Researcher: The target is the putative pre-16S rRNA nuclease from Bartonella washoeensis.
Target sequence: MTVIDIDTVTAHLLPGQTIAGLDLGTKTIGIAVSDRGLFLSNPRSVLQRKKFMLDARTLIQIFDRENVGVIIIGLPLNMNGSSGPRAQATRTFVSNMEAYTEIPFVFWDERLSTIAAERSLLEMNISRAKRANRIDSAAAAFILQGALNRIQSLHHIEG
Starting binder, a minibinder and the first baseline: MSEEKKRKLKKKARKNFKNNIAFYKKEFADDDGDDGDDDEAEFKLIYMLLRRQFKEQLRKILQQ

This is the structural model for those sequences.
Amino acid sequence: MTVIDIDTVTAHLLPGQTIAGLDLGTKTIGIAVSDRGLFLSNPRSVLQRKKFMLDARTLIQIFDRENVGVIIIGLPLNMNGSSGPRAQATRTFVSNMEAYTEIPFVFWDERLSTIAAERSLLEMNISRAKRANRIDSAAAAFILQGALNRIQSLHHIEG
Amino acid sequence: MSEEKKRKLKKKARKNFKNNIAFYKKEFADDDGDDGDDDEAEFKLIYMLLRRQFKEQLRKILQQ
């Protein structure tokens, strides 16, 4: 089981495990990790994409070090809800990760993220790859925080 | 939620905000970059986004 629903995330976590957030770009992967209380997201350094196998191994090392039990990955749907090339690339990335990890993924609709409009503004004002690294890290943190907020809301209902 | 739990969560959110700001300050300070104006604009925008997220977390805690 590699893709799960946000509603089932807590059932897939062992005590003390964290949740990771990923923002998949063409040249980079933005990374964020939650605290153990699943309350707050924190940015991590951005991964410069190389070959998929190298990237996957690097991500797995990070997930192991951070004790990650679930991975949230932003799904960049078109504003009308349709899947475009970026969304398909994201689905393909997750499918390829199945060979490297048993950690389940959750797709998070980026239209639900507060970063969507601000990301466009940042990209308009930033023209260098180094700046893209910092933006991608921030985007991953906001994607993860959105998912954490949803999980917290669902926890309230069940509690 | 108990007032003790709210207080602990507020403290954690504030520390998280400060740590994230420090993380990006270090990223920008370690850069010998050839365009300080673009770096300053980028940091200010990231700072604004982090501050909005922090205020939103505080608001959420108070509403619980």
Every structure and outcome here is computed, not measured: the complexes are models, and scoring their interfaces gives the predicted effect on binding.

Researcher: The first trial makes one substitution in the binder, D to E at position 38, in helix 2. What does it do?

Modeller: It ranks level with the baseline, which stays as it was. D38 forms a salt bridge with the target's R131, while E38 forms one with the target's R128 instead. Both side chains are acidic, so a likely reason for the tie is that the negative charge still finds an arginine.

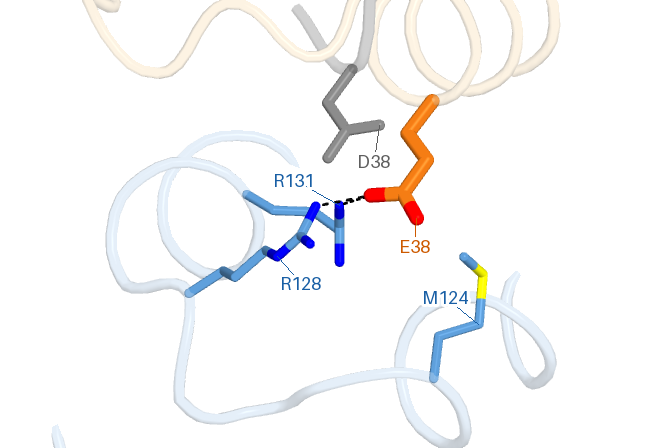
D to E at position 38, with the old side chain in gray, the new one in orange and the target's M124, R128 and R131 in blue. Dashes in these pictures mark polar contacts in a single prediction; the text goes by what most predictions agree on, which may be fewer bonds.

Researcher: The next trial pairs L to I at position 9, in helix 1, with I to G at position 61, near the end of helix 2. Both residues touch the target's F39. How does the pair fare?

Modeller: It comes out behind in the prediction, so neither substitution is kept. L9 and I61 both pack against F39, and the model gives no settled placement for either replacement. Glycine has no side chain to offer an aromatic ring, which may contribute, but the trial can't divide the loss between the two positions.

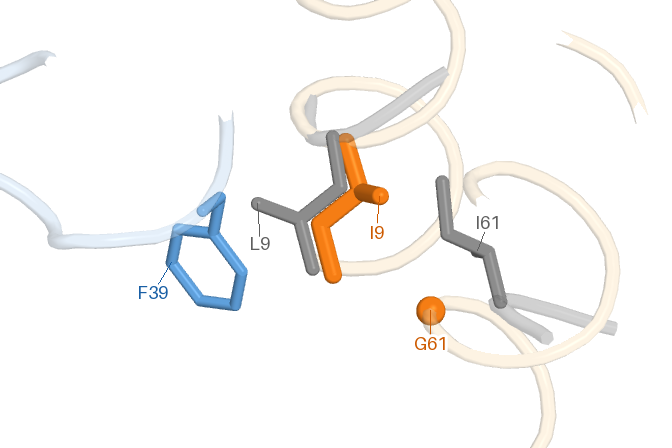
L to I at position 9 and I to G at position 61, with the target's F39.

Researcher: Now K to A at position 60, also late in helix 2. The lysine hydrogen-bonds to the target's N149. What happens without it?

Modeller: The design ranks higher, and A60 joins the baseline. The hydrogen bond disappears, leaving only a slight touch on N149. Elsewhere, Y24 and D31 now pack on the target's R134 and L49 on its I135, while L45, L49 and I61 each lose a packing contact. That mixed exchange doesn't clearly explain the gain; it suggests only that the lysine's bond is dispensable.

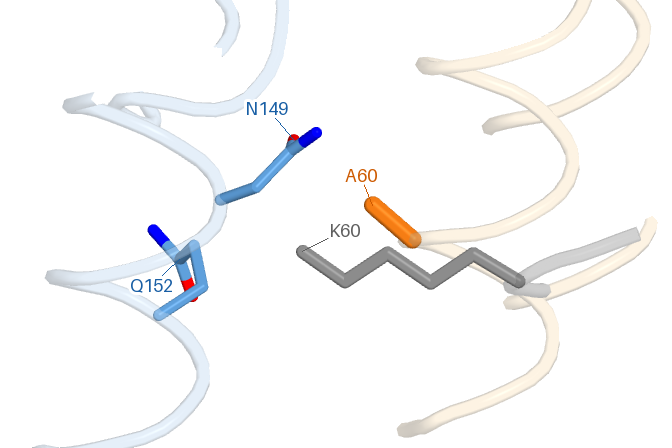
K to A at position 60, beside the target's N149 and Q152.

Researcher: On that baseline, take Y to Q at position 24 in helix 1. What does the tyrosine do, and can glutamine replace it?

Modeller: The glutamine version ranks lower and is dropped. Y24 packs on the target's P43, R134 and A138, and hydrogen-bonds to S137 and to the backbone of A138. Q24 has no dependable position in the model. Glutamine is polar but lacks an aromatic ring, so the lost packing surface is a plausible cause.

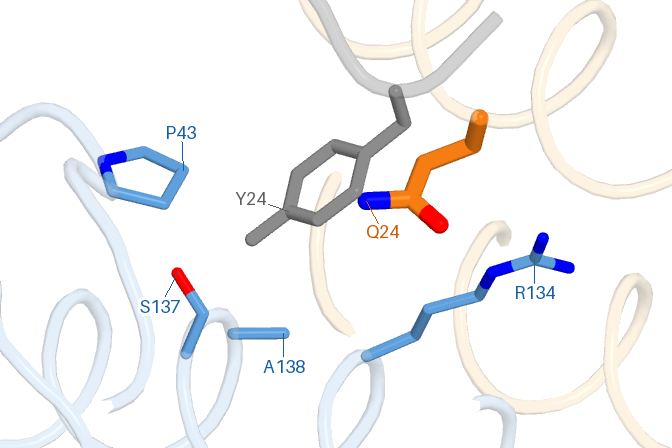
Y to Q at position 24, with the target's P43, R134, S137 and A138.

Researcher: Next, E to R at position 42, in helix 2, which reverses the charge. What is the result?

Modeller: It falls behind the baseline in the prediction, and E42 remains. The glutamate forms a salt bridge with the target's R134, hydrogen-bonds to the backbone of R134 and I135, and packs on I126 and A132. The arginine's placement is uncertain. Like charges repel, so a positive side chain probably suits this arginine-bearing surface poorly.

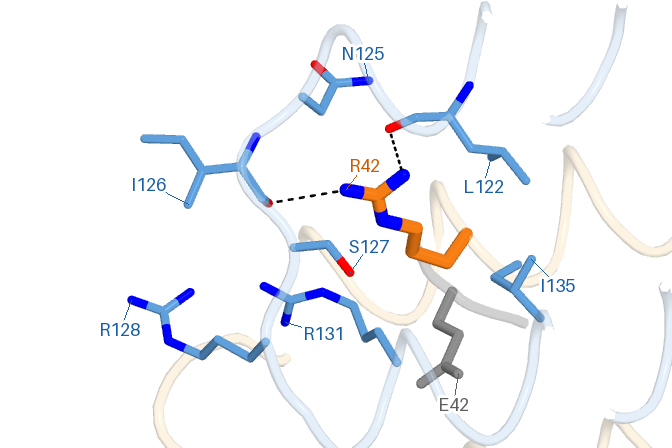
E to R at position 42, with the target's L122, N125, I126, S127, R128, R131 and I135.

Researcher: Two substitutions come together here: N to V at position 16 in helix 1, and L to M at position 45 in helix 2. Where does the pair rank?

Modeller: Far lower than the baseline, which is unchanged. N16 packs on the target's L40 and hydrogen-bonds to its N42; L45 packs on L122. Neither new side chain is placed reliably. Valine's side chain cannot hydrogen-bond, so losing the N42 bond may be part of the cost, though the share due to methionine is unknown.

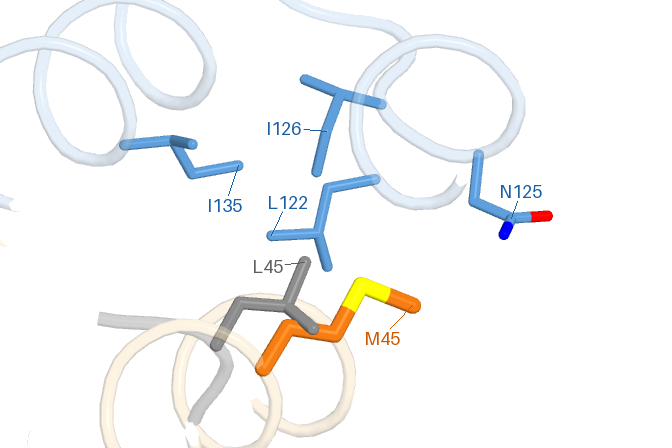
L to M at position 45, with the target's L122, N125, I126 and I135.

Researcher: Back to position 38, this time D to N, together with Q to S at position 63 near the binder's end. In the current baseline D38 pairs with the target's R128. Does asparagine serve?

Modeller: The pair ranks lower, so D38 and Q63 stay. N38 still packs on R128 but has no salt bridge, and E42 loses its hydrogen bond to the backbone of I135. Position 63 has no lasting contact with the target before or after. The missing negative charge at 38 is the likelier reason, although the two changes were not separated.

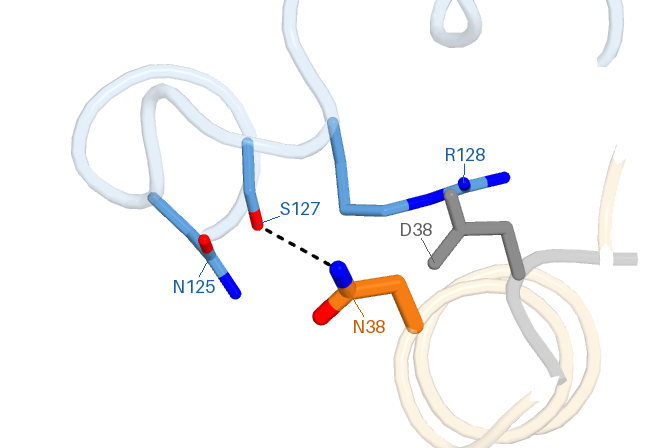
D to N at position 38, with the target's N125, S127 and R128.

Researcher: Another pair: A to I at position 13 in helix 1, and Q to F at position 53 in helix 2. Do larger hydrophobic side chains fit there?

Modeller: Together they come out far behind in the prediction, and neither is adopted. A13 only grazes the target's L40. Q53 does more, with a hydrogen bond to the backbone of S41 and packing on A141, F142 and Q145. Neither replacement has a clear pose. Phenylalanine's side chain can't make that hydrogen bond, and the bulk added at 13 may also hurt; the trial doesn't say which matters more.

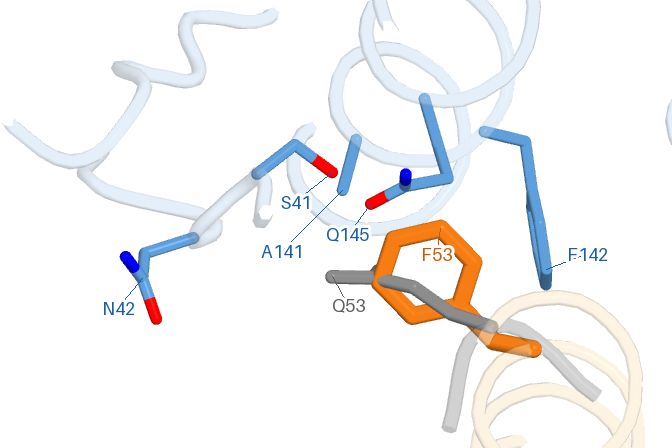
Q to F at position 53, with the target's S41, N42, A141, F142 and Q145.

Researcher: What about R to Q at position 52, in helix 2? The arginine looks busy.

Modeller: The change leaves the ranking about where it was, and R52 is retained. The arginine has a salt bridge with the target's E118, a hydrogen bond to T114 and packing on F142. Q52 keeps only the packing, and E56 loses its own contact with F142. The predicted ranking seems to depend little on those polar links.

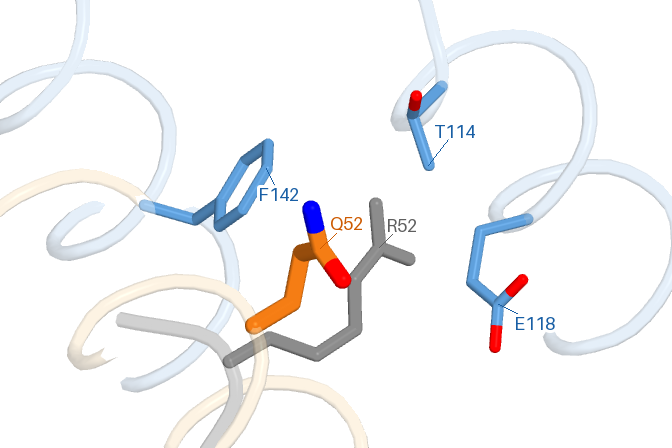
R to Q at position 52, with the target's T114, E118 and F142.

Researcher: Position 38 again, now D to Y by itself. Can an aromatic residue work beside the target's R128?

Modeller: It ranks below the baseline, so the aspartate stays. D38 packs on R128 and forms a salt bridge with it, whereas Y38 has no well-defined placement. Tyrosine is normally uncharged, so it cannot replace the salt bridge, which probably accounts for at least some of the drop.

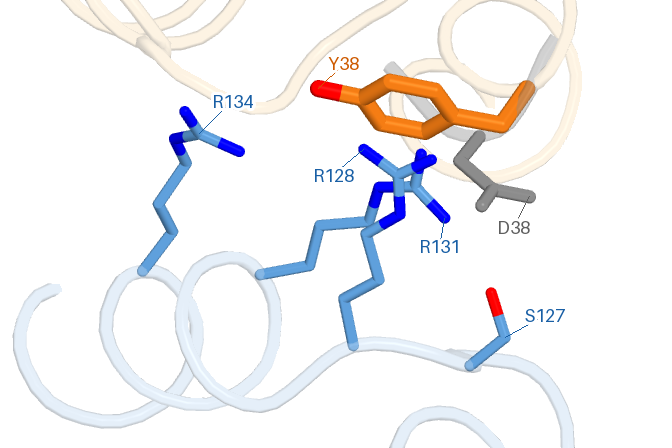
D to Y at position 38, with the target's S127, R128, R131 and R134.

Researcher: And position 24 again, with Y to M. This replacement is hydrophobic where glutamine was polar.

Modeller: Methionine also comes out behind, and Y24 is kept. The tyrosine's packing on the target's P43, R134 and A138, and its hydrogen bonds to S137 and the A138 backbone, have no reliable substitute in the model. Neither a polar nor a greasy flexible chain does the job, which fits a need for tyrosine's ring and hydroxyl together.

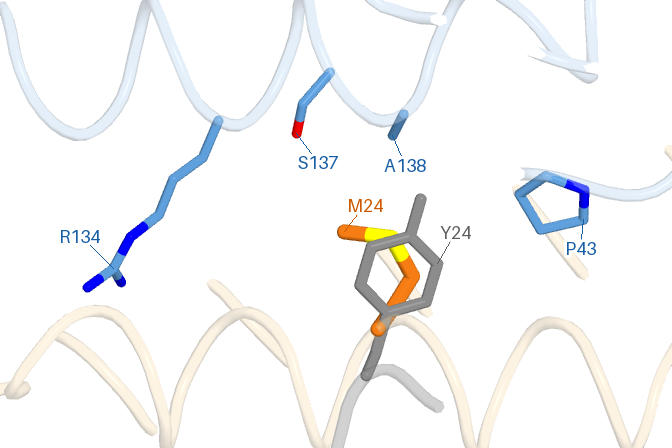
Y to M at position 24, with the target's P43, R134, S137 and A138.

Researcher: Then Q to F at position 57, in helix 2. The glutamine packs on the target's L40 and Q145 and hydrogen-bonds to Q145. What does phenylalanine change?

Modeller: It ranks far higher, and F57 enters the baseline. The ring keeps the packing on L40 and Q145 and adds F39, at the price of the hydrogen bond. Q53 now hydrogen-bonds to Q145, and L45 reaches I135. A large aromatic side chain probably suits the hydrophobic pair F39 and L40 better than a polar one.

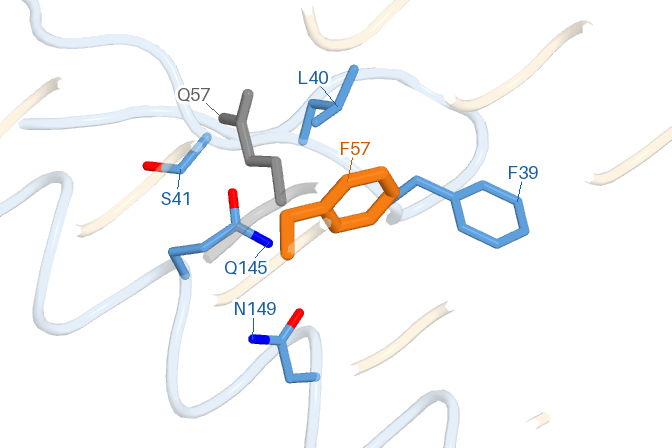
Q to F at position 57, with the target's F39, L40, S41, Q145 and N149.

Researcher: With F57 in place, the next trial joins L to F at position 9 and E to Y at position 42. Do two more aromatics help?

Modeller: No, the pair ranks far lower and the baseline holds. L9 packs on the target's F39; E42 packs on A132, forms a salt bridge with R134 and hydrogen-bonds to the backbone of R134 and I135. Both new rings lack a trustworthy pose. Losing the negative charge at 42 is a reasonable suspect, but F9 could share the blame.

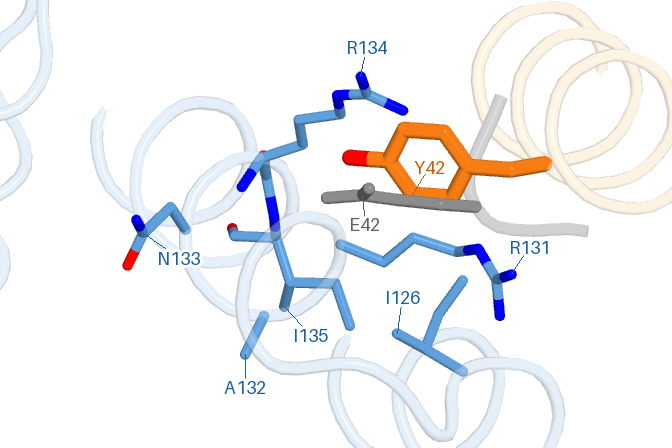
E to Y at position 42, with the target's I126, R131, A132, N133, R134 and I135.

Researcher: Here D to Y at position 34, in the loop between the helices, accompanies A to F at position 60. How does this pair do?

Modeller: It comes out ahead in the prediction, and both substitutions are carried forward. A60 packs on the target's N149 alone; F60 packs on N149, Q152 and S153. Position 34 has no stable contact with the target in either form. The broader surface at 60 is the more visible explanation, but Y34's contribution remains untested.

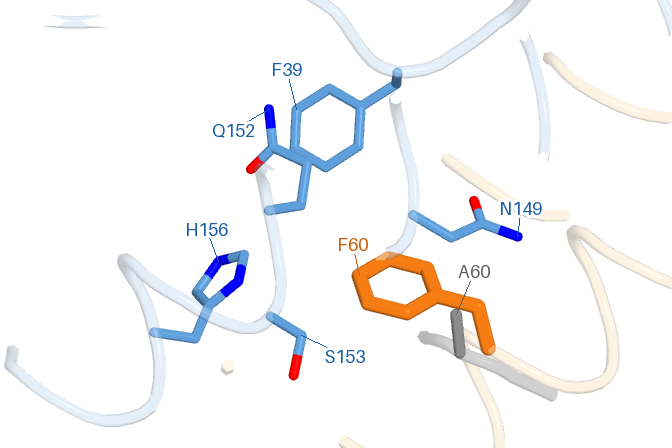
A to F at position 60, with the target's F39, N149, Q152, S153 and H156.

Researcher: Now L to V at position 45 with R to M at position 52, both in helix 2. Does this shift the ranking?

Modeller: Hardly: it ranks about level, and the baseline is unchanged. V45 keeps the packing on the target's N125 and I135 and exchanges L122 for I126. M52 stays on F142 but loses E118, including the salt bridge. Both replacements remain hydrophobic enough to pack, which may be why little changes overall.

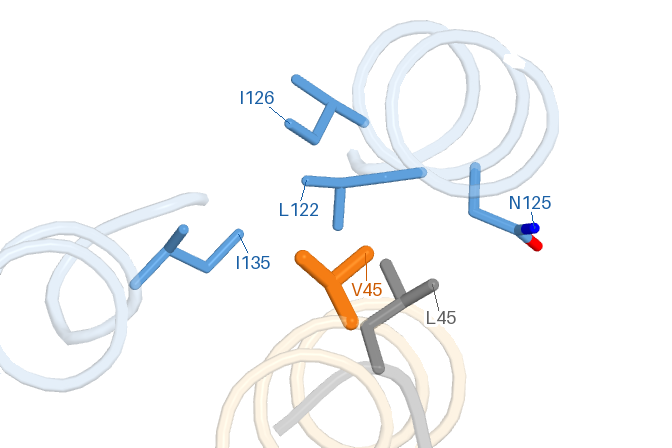
L to V at position 45, with the target's L122, N125, I126 and I135.

Researcher: Next is K to R at position 12, in helix 1, facing the target's D35.

Modeller: This one ties with the baseline, and K12 stays. Either side chain forms the salt bridge with D35, though the arginine drops the lysine's packing on L40. E42 also loses its packing on A132 and R134. The preserved positive charge is the simplest reading of the tie.

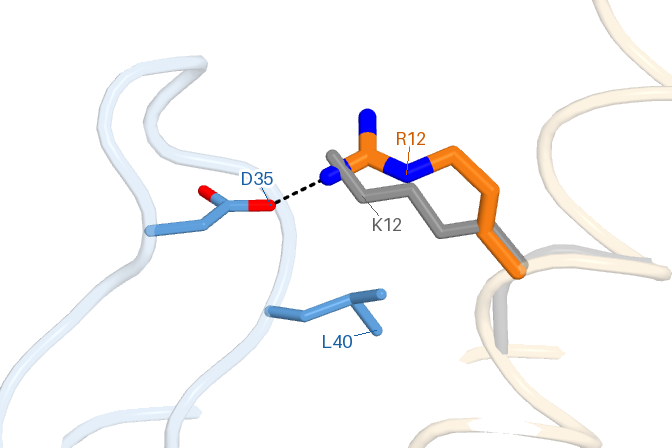
K to R at position 12, with the target's D35 and L40.

Researcher: The following trial combines E to M at position 56, in helix 2, with Q to N at position 64, the last residue. What comes of it?

Modeller: No real movement in rank, so neither is taken up. E56 hydrogen-bonds to the target's T114 and packs on F142. M56 gives up that bond but packs on F142, Q145 and G146, while its backbone hydrogen-bonds to N149. Position 64 goes from a faint touch on H156 to none. Wider packing may offset the lost polar contact.

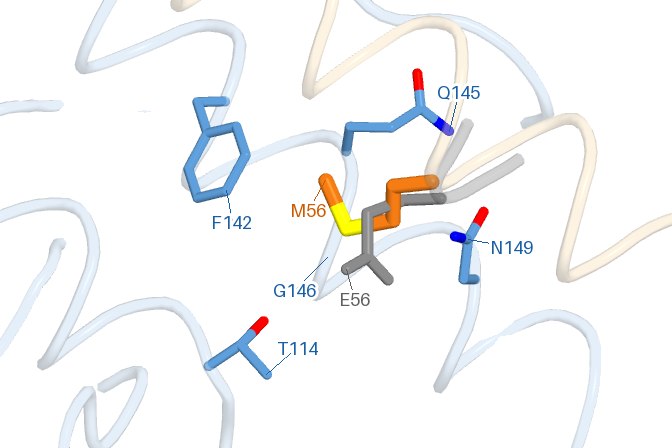
E to M at position 56, with the target's T114, F142, Q145, G146 and N149.

Researcher: Try R to M at position 52 alone, then, without the change at 45.

Modeller: Alone, it still ranks about even with the baseline, and R52 remains. M52 packs on the target's E118 and F142, as the arginine does, but without the salt bridge to E118. As with glutamine here, losing the charge costs little in the prediction, perhaps because the packing on F142 persists.

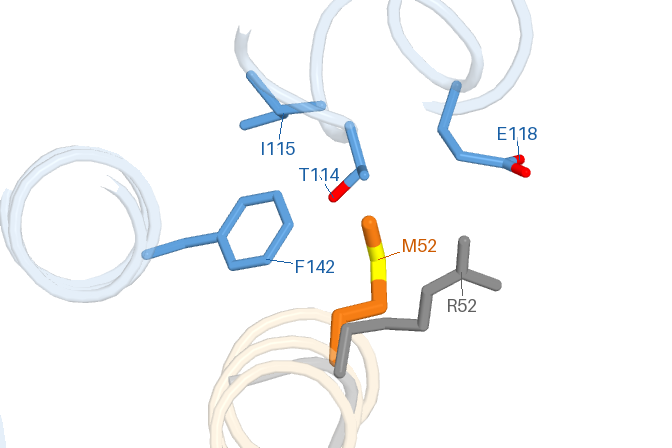
R to M at position 52, with the target's T114, I115, E118 and F142.

Researcher: And E to I at position 42 together with L to V at position 45?

Modeller: That pair ranks lower, and the baseline stands. E42's salt bridge with the target's R134 and its hydrogen bonds to the backbone of N133, R134 and I135 are gone; I42 packs on R131 and I135 instead. V45 still packs on L122 and I135. E27 gains a salt bridge with R134, but D39 loses its own. The uncharged side chain at 42 is the likelier cause, since V45 appeared in an earlier pair that held level.

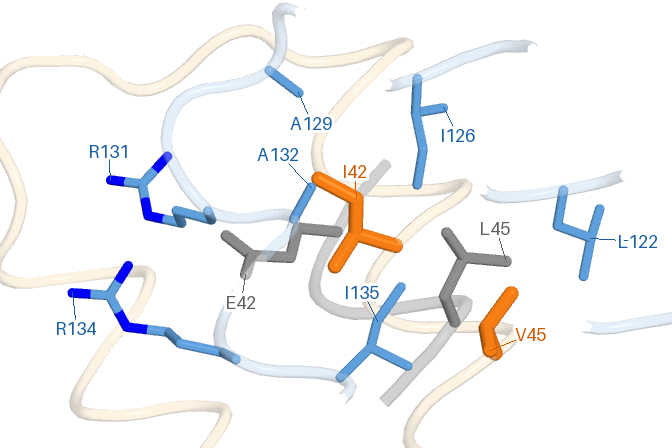
E to I at position 42 and L to V at position 45, with the target's L122, I126, A129, R131, A132, R134 and I135.

Researcher: Which design is the overall best?

Modeller: The baseline carrying Y34, F57 and F60, which is predicted to rank far higher than the starting binder.
Best design: MSEEKKRKLKKKARKNFKNNIAFYKKEFADDDGYDGDDDEAEFKLIYMLLRRQFKEFLRFILQQ

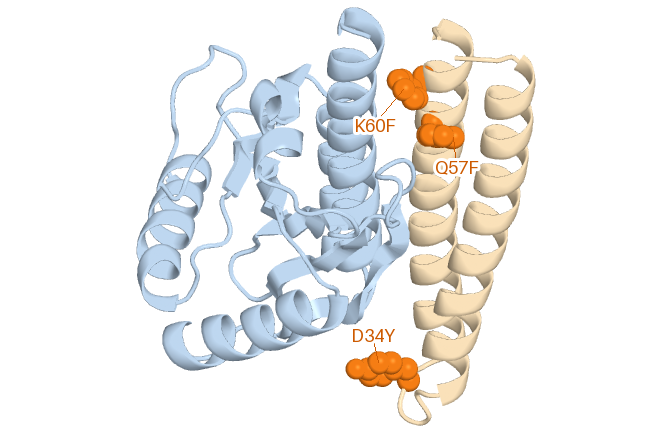
The whole complex, with the target in pale blue, the binder in pale orange and the side chains that differ from the start as orange spheres.

Researcher: So what does this target want from a binder?

Modeller: The predictions favor a hydrophobic, partly aromatic patch late in helix 2. F57 against the target's F39 and L40 is the clearest case. F60 over N149, Q152 and S153 looks favorable too, though it arrived with Y34.

Near the target's arginines, they favor acid. Keep glutamate at 42 for R134: arginine ranks lower there, as do the pairs containing tyrosine or isoleucine. At 38, aspartate and glutamate are equivalent, while tyrosine ranks lower, as does asparagine in its pair. Position 12 wants a positive charge for D35, and lysine or arginine serves.

Keep tyrosine at 24, where both glutamine and methionine fall short. Leaving N16, A13 and Q53 alone is the cautious choice, because the pairs that alter them rank far lower, with the blame unresolved. The same caution covers L9, since both pairs that change it lose ground.

Positions 52 and 56 are more forgiving: methionine is tolerated at each, and glutamine at 52. Position 45 seems to accept valine, but methionine there is unresolved. Above all, avoid discarding the acid at 42, and don't assume that more hydrophobic bulk helps everywhere: what pays at 57 isn't supported at 9, 13 or 53.